The target is a universal stress protein from the Halobacteriales, an order of salt-loving archaea, and the sequence shown may be a single domain of it. The site runs along a strand near the C-terminus and takes in the preceding helix, nearby loops and the protein's N-terminus.

Target sequence: MYERILVPLDDSEESDAVLDHALDLAEAADARVRLLSVVDEKMMARDVTEDILFDRLEAAAEDTVEAGVATAEERGVDADGEVVHGKPYREILAAAEDADIVVIGTHGRRGVDKLLLGSVSEKVVRASPTPVLLVPVGRRGE

The binder is an 89-residue miniprotein, and its starting design is the initial running best.

Starting design: MSERAKLIKQLIKEPEALSVIFAVGDEPGEIYEISLDSVSKAVDELFRAGEKNPGADIVYLIFRFKDGSEIVVRMSKEEFERALREIRQ

Modelled complex:
Amino acid sequence: MYERILVPLDDSEESDAVLDHALDLAEAADARVRLLSVVDEKMMARDVTEDILFDRLEAAAEDTVEAGVATAEERGVDADGEVVHGKPYREILAAAEDADIVVIGTHGRRGVDKLLLGSVSEKVVRASPTPVLLVPVGRRGE
Amino acid sequence: MSERAKLIKQLIKEPEALSVIFAVGDEPGEIYEISLDSVSKAVDELFRAGEKNPGADIVYLIFRFKDGSEIVVRMSKEEFERALREIRQ
């Protein structure tokens, strides 16, 4: 049924809970997980041009996906990680075309409410060509 | 059976709640809560909601589960109606 699960990651506490839920699904469905970290082009379009900043953002994203892959492999789940550059919602939607389901967090809001609000996750929900699994995470992330 | 019909038929069996939203382009419209007494009744209600929204071109199905997770499925209204007909068969 679900053979390929897309899990967008960042360095938030929300991403840990989302990954855990996605791995539960992967174990139950005998599925593979693709971990995606997007280096936001808005952070790179500041008026400071620094190769060092660029390298740090990319290295942090690489560390995030590597940690996620390690976590998946500890649970016996096939996973690979990828870092891309761009607008987060755009890159997630592009990756979703090759997935059977996309897993993202809700901050406790229902999917109906998400469709009415214009955040990154709501843009993904509105336009995804692939089913979106919304995972409830803490109301106040820290 | 189309992929959308298979997906709806599988998902409709186990959720705690089902909502449907009809949209014109990117503008979500009316929200309908669908009874889950049986698959047949749910499909009938989904058809009726679609008939009340002749101008919509996009449909969102929102399946909510006991653990608070939800699956959102987006499709064209044409795909939606075709899938429902296939499930009735």

All structures here are predicted, and every verdict on binding comes from scoring their interfaces, with nothing measured. Each mutant carries a single mutation made in the running best.

What does V73D, in the binder's fourth strand, do?

Prediction: It is deleterious. Val73 rests against the target's Pro131, which aspartate only grazes. The binder's Gln10 and Arg74 also lose their packing against the target's Met1 and Ala127, respectively. A charged carboxylate is probably a poor partner for the nonpolar proline ring.

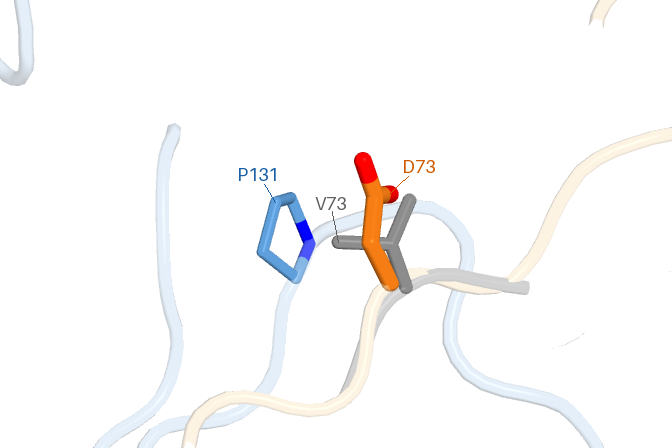
V73D beside the target's Pro131, with the old side chain in gray, the new one in orange and target residues in blue. Only one of the repeated predictions is pictured each time, with dashes for its possible hydrogen bonds; some don't hold up in repeat predictions, and the text doesn't count them.

How does S69G, earlier in the same strand, fare?

Prediction: It is expected to reduce affinity. Ser69 lightly brushes the target's His21, Leu133, Leu134 and Pro136, and glycine stays near only the last two. The binder also loses Asp67's hydrogen bond to the target's His21, along with packing by its own Tyr60 and Glu70. Glycine's flexibility may loosen the strand.

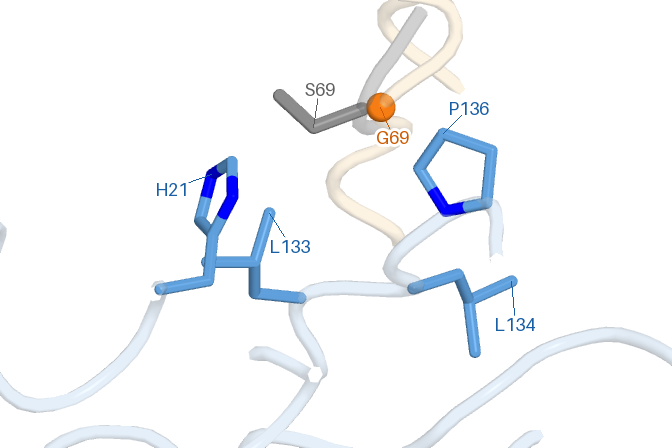
S69G with the target's His21, Leu133, Leu134 and Pro136.

What follows from V72I, which adds a carbon to a fourth-strand side chain?

Prediction: The mutation is neutral. Val72 lies against the target's Val125 and Leu134 and forms a backbone hydrogen bond with its Val132. Isoleucine keeps that bond and the Leu134 contact but trades Val125 for Gly111. Gains and losses elsewhere seem to cancel, and either branched, nonpolar residue serves.

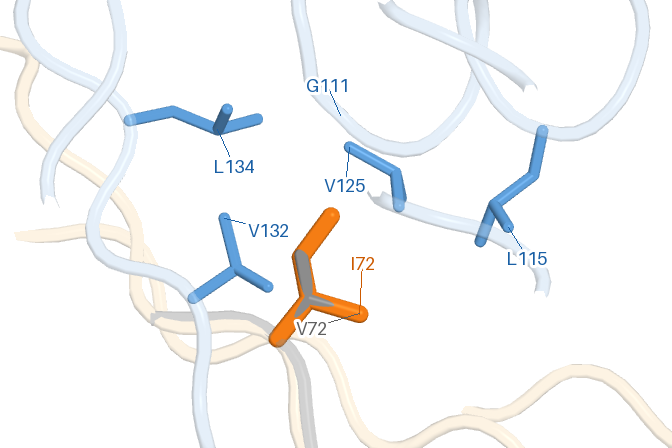
V72I with the target's Gly111, Leu115, Val125, Val132 and Leu134.

What happens when R74E reverses a charge in the fourth strand?

Prediction: The mutant is far inferior by the score. Arg74 donates a hydrogen bond to the backbone of the target's Arg126 and leans on its Ala127. With glutamate, the binder cannot be placed reliably. Backbone carbonyls at a helix end favor positive hydrogen-bond donors, which may explain why an acid fares so badly.

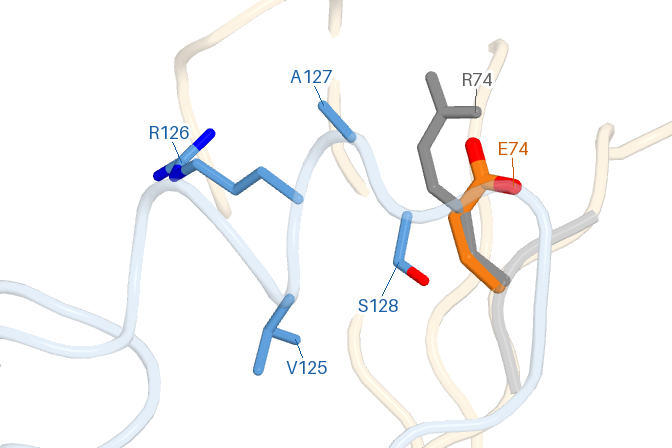
R74E with the target's Val125, Arg126, Ala127 and Ser128.

And R4L, in the binder's first helix?

Prediction: Little change in affinity is expected. Arg4 hydrogen-bonds to the backbone of the target's Pro129, whereas leucine finds no consistent partner. That bond appears dispensable, so an arginine's value evidently depends on where it sits.

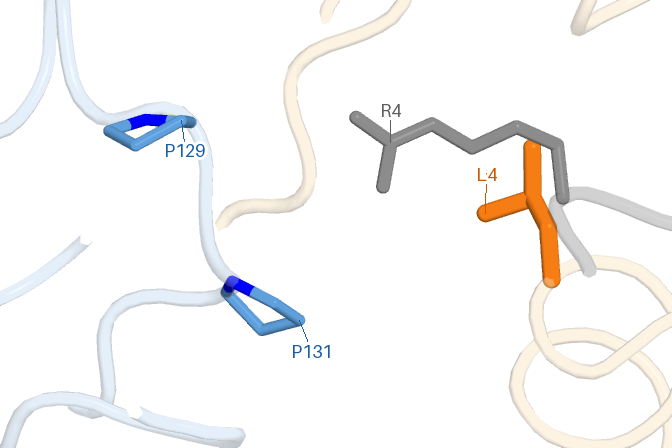
R4L near the target's Pro129 and Pro131.

How does V73P compare with the running best?

Prediction: It is strongly deleterious. Valine's contact with the target's Pro131 dwindles to a light touch, and the binder's Gln10 leaves the target's Met1. Aspartate causes these losses too, so they do not explain the larger drop. Proline lacks a backbone NH and restricts the chain's angles, so it probably distorts the strand as well.

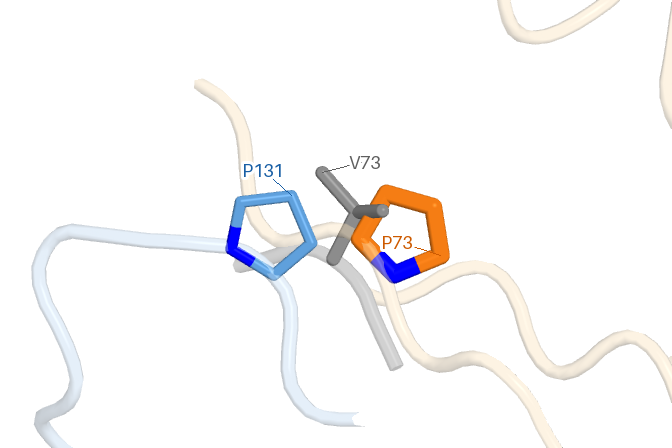
V73P beside the target's Pro131.

What comes of E70I, which replaces an acid in the fourth strand with a nonpolar residue?

Prediction: The score is about level. Glu70 lies along the target's Arg110 and hydrogen-bonds to the backbones of its Gly111 and Leu134. Isoleucine keeps only the main-chain bond to Leu134, while nestling against that residue and the target's Val112. The binder's Ile21 and Ile31 lose Val112, and its Tyr60 loses the target's Leu115, which may offset the new packing.

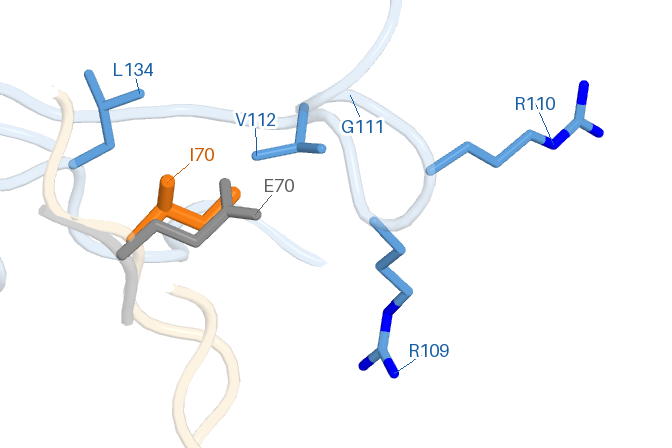
E70I with the target's Arg110, Gly111, Val112 and Leu134.

What is the effect of G68D, at the start of the fourth strand?

Prediction: It is neutral. Gly68 hardly reaches the target's Pro136, while aspartate sits against it. The added contact brings no clear gain, perhaps because a charged group makes little use of a nonpolar ring.

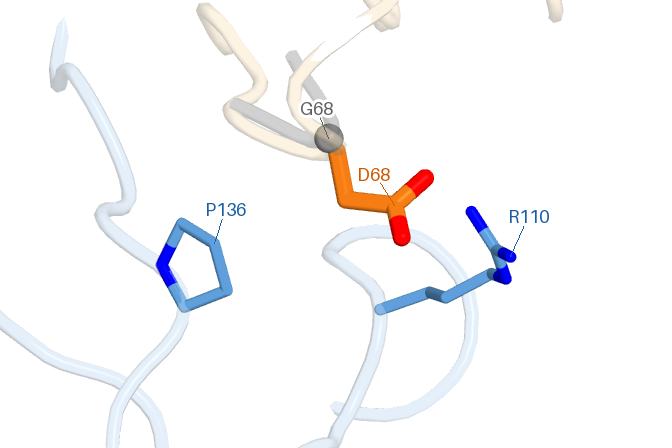
G68D near the target's Arg110 and Pro136.

How does P28L, in the binder's second strand, turn out?

Prediction: It is expected to enhance affinity. Pro28 contacts the target's Leu116, whereas leucine settles against its Arg126. The carbon stem of an arginine can be a good surface for a nonpolar side chain, and removing proline may also ease the strand's geometry. P28L is carried forward in the new running best.

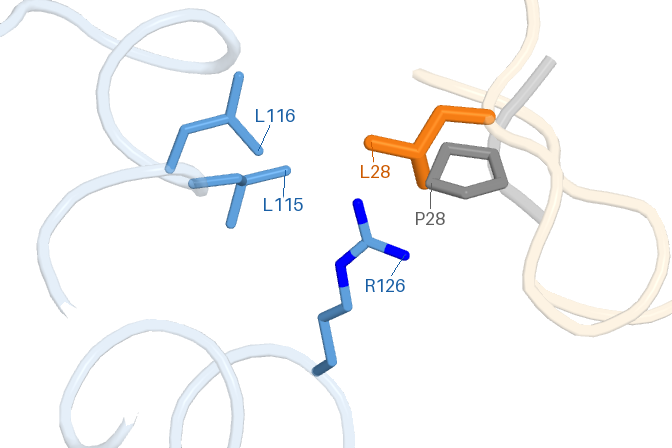
P28L with the target's Leu115, Leu116 and Arg126.

What does I71K, in the middle of the fourth strand, do?

Prediction: The mutation is severely deleterious. Ile71 rests on the target's Leu133, but the lysine mutant yields no trustworthy bound arrangement. A long, charged side chain probably cannot be accommodated against this nonpolar part of the target's strand.

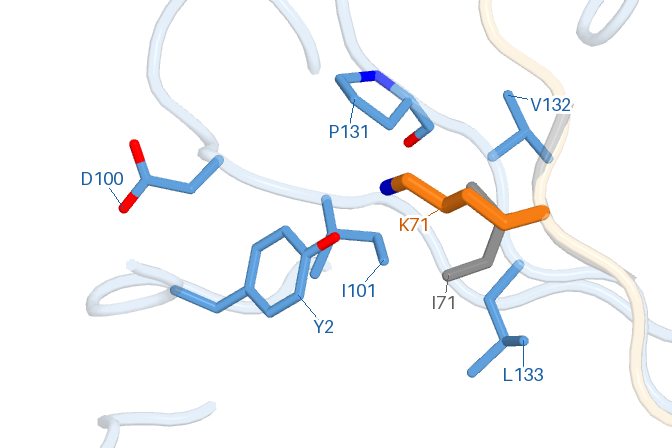
I71K laid onto the earlier design's pose, with the target's Tyr2, Asp100, Ile101, Pro131, Val132 and Leu133.

What if L28I moves the branch point of the second-strand leucine?

Prediction: The mutant scores about the same. Both isomers lie against the target's Arg126, and the mutant also shows the binder's Arg4 bonding to the backbone of the target's Pro129. Nonpolar bulk seems to matter more here than exact shape. Leu28 stays in the running best.

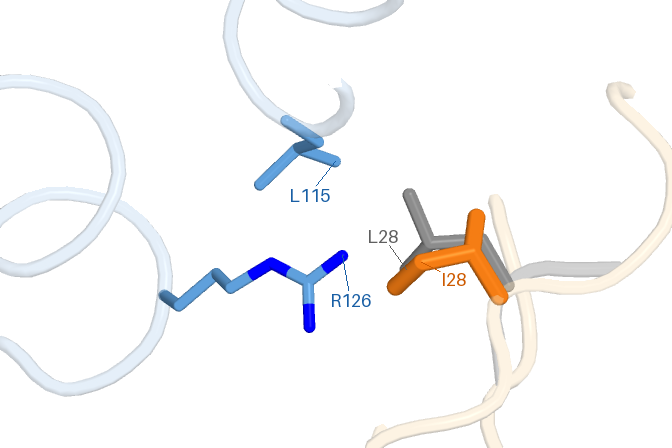
L28I beside the target's Leu115 and Arg126.

How does the shorter side chain of I71V fare?

Prediction: It is neutral. Valine contacts the target's Leu133 just as isoleucine does. The extra carbon appears unnecessary, and both residues branch at the beta carbon, a shape that suits strands.

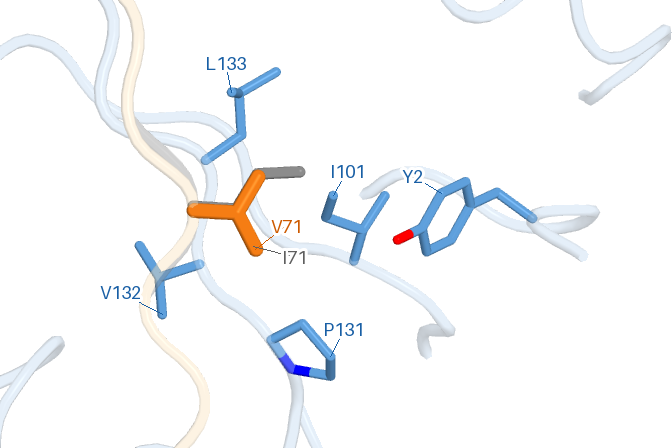
I71V with the target's Tyr2, Ile101, Pro131, Val132 and Leu133.

What happens when Y60F removes a hydroxyl in the binder's third strand?

Prediction: Affinity is expected to stay much the same. Tyr60 lies against the target's Arg126 and hydrogen-bonds to its backbone. Phenylalanine gives up the bond, keeps the packing and adds the target's Leu115. Either the hydroxyl contributes little or the added contact makes up for it.

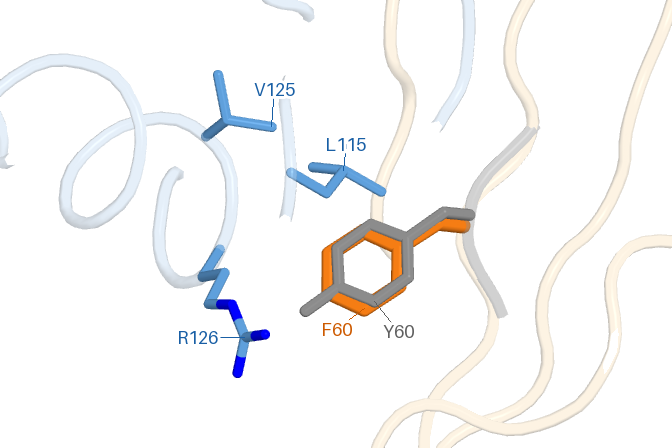
Y60F with the target's Leu115, Val125 and Arg126.

What does E70A do in the fourth strand?

Prediction: It is beneficial. Alanine drops glutamate's hydrogen bond to the backbone of the target's Gly111 but retains the main-chain bond with its Leu134. The binder's Ile21 gains contact with the target's Lys114 and Leu115, and its Ile31 also meets Lys114. Since isoleucine at position 70 is neutral, the likely advantage is small size, which may let this target loop settle against the binder. E70A joins P28L in the running best.

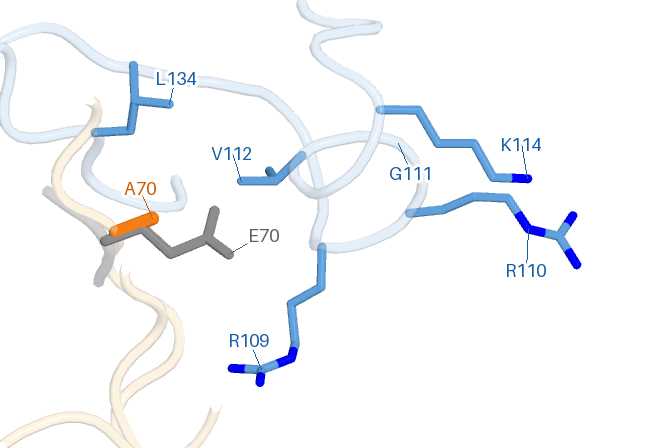
E70A with the target's Arg110, Gly111, Val112, Lys114 and Leu134.

Does D26E, in a binder loop, change the outcome?

Prediction: The mutation is neutral. Aspartate and glutamate both hydrogen-bond to the target's Arg126 through their own backbone, so lengthening the side chain leaves the interaction intact.

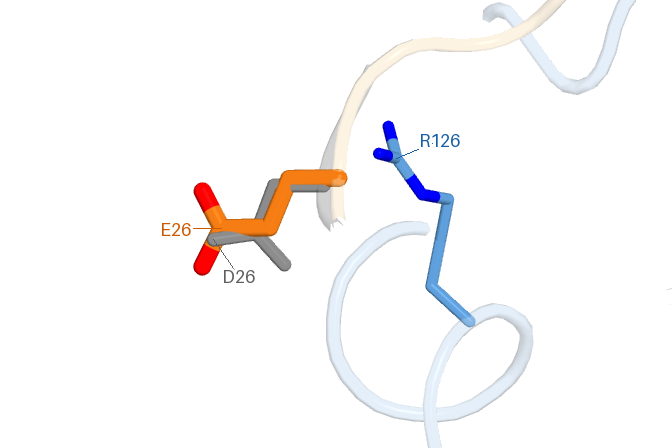
D26E beside the target's Arg126.

How does I31E, in the second strand, compare?

Prediction: It is roughly even by the score. Ile31 rests against the target's Lys114, while glutamate only skims its Val112, and the binder's Ile21 loses Lys114 and Leu115. In return, the binder's Asp67 bonds to the target's His21, and its Glu33 no longer sits near the like-charged target residue Asp113. These changes may balance, which cautions against crediting the Lys114 contacts alone for the gain from E70A.

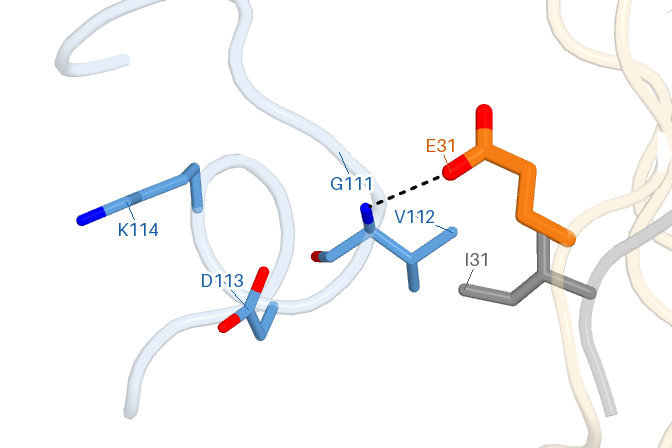
I31E with the target's Gly111, Val112, Asp113 and Lys114.

What results from I71T, which puts a hydroxyl in the fourth strand?

Prediction: The mutant is superior by the score. Isoleucine's packing against the target's Leu133 gives way to light contacts with its Pro131, Val132 and Leu133. The binder's first helix gains contacts, with Arg4 bonding to the backbone of the target's Pro129 and Leu7 meeting its Pro131. Threonine keeps the beta branch and may let that helix sit closer, though the contacts do not explain why similarly sized valine is only neutral in an earlier design. I71T is carried forward.

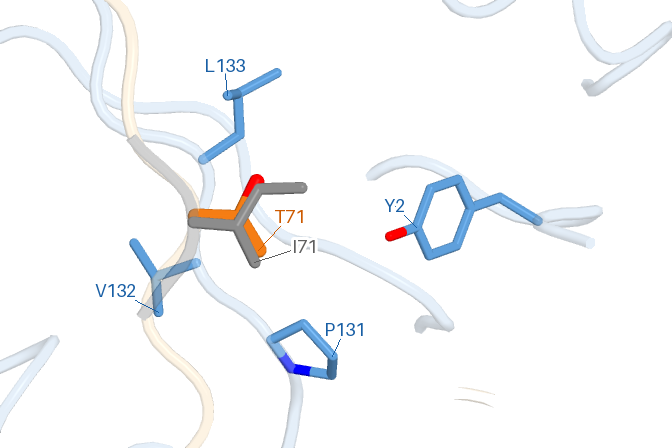
I71T with the target's Tyr2, Pro131, Val132 and Leu133.

What happens when D26T removes a charge from the binder loop?

Prediction: The effect is neutral. Threonine preserves the backbone hydrogen bond to the target's Arg126, and the binder's Leu7 picks up the target's Met1. As with glutamate, the main chain appears to do the work, so a negative charge seems unnecessary.

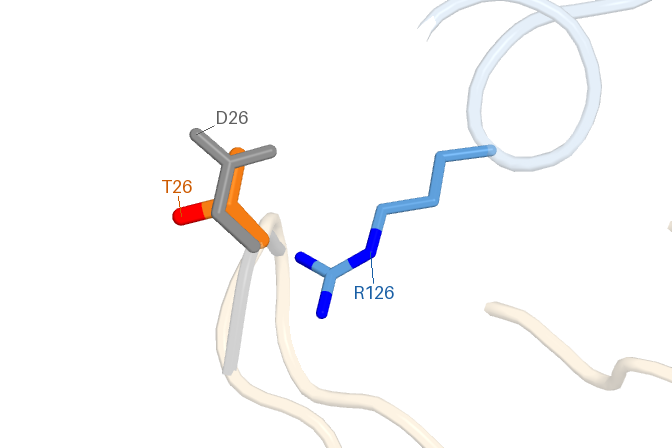
D26T beside the target's Arg126.

The best design overall combines P28L, E70A and I71T. It is far superior to the starting design by the score, and its interface is predicted with confidence.

Final design: MSERAKLIKQLIKEPEALSVIFAVGDELGEIYEISLDSVSKAVDELFRAGEKNPGADIVYLIFRFKDGSATVVRMSKEEFERALREIRQ

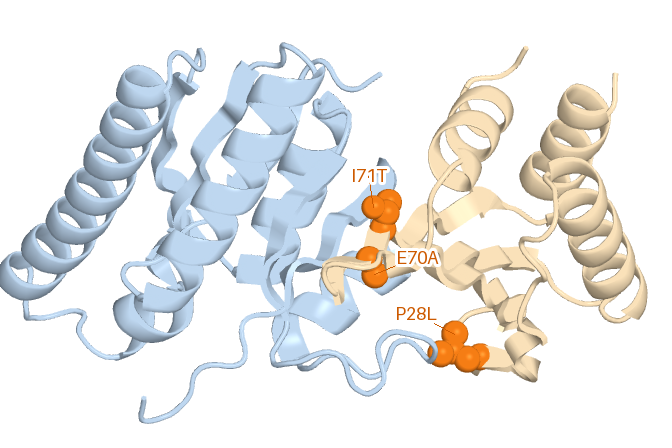
The whole final complex, with the target in pale blue, the binder in pale orange and the side chains that differ from the start as orange spheres.

For this target, the predictions favor a binder whose fourth strand pairs with the target's strand, through backbone bonds from binder positions 70 and 72 to the target's Leu134 and Val132. Along that binder strand, they prefer serine to glycine at 69, a small alanine at 70 and a compact, beta-branched residue at 71, with threonine doing best. Valine or isoleucine suits 72, and valine at 73 covers the target's Pro131.

The other focus is the target's Arg126 and Leu115. Here the predictions favor a binder with arginine at 74 to reach the backbone of Arg126, an aromatic ring at 60, and leucine or isoleucine at 28. Binder position 26 contributes through its backbone and accepts varied side chains, while positions 4, 31 and 68 tolerate the substitutions tried.

The binder changes to avoid, by these predictions, are glycine at 69, aspartate at 73 and, above all, lysine at 71, proline at 73 and glutamate at 74, which probably disturb the paired strand or set a charge against an unsuitable surface.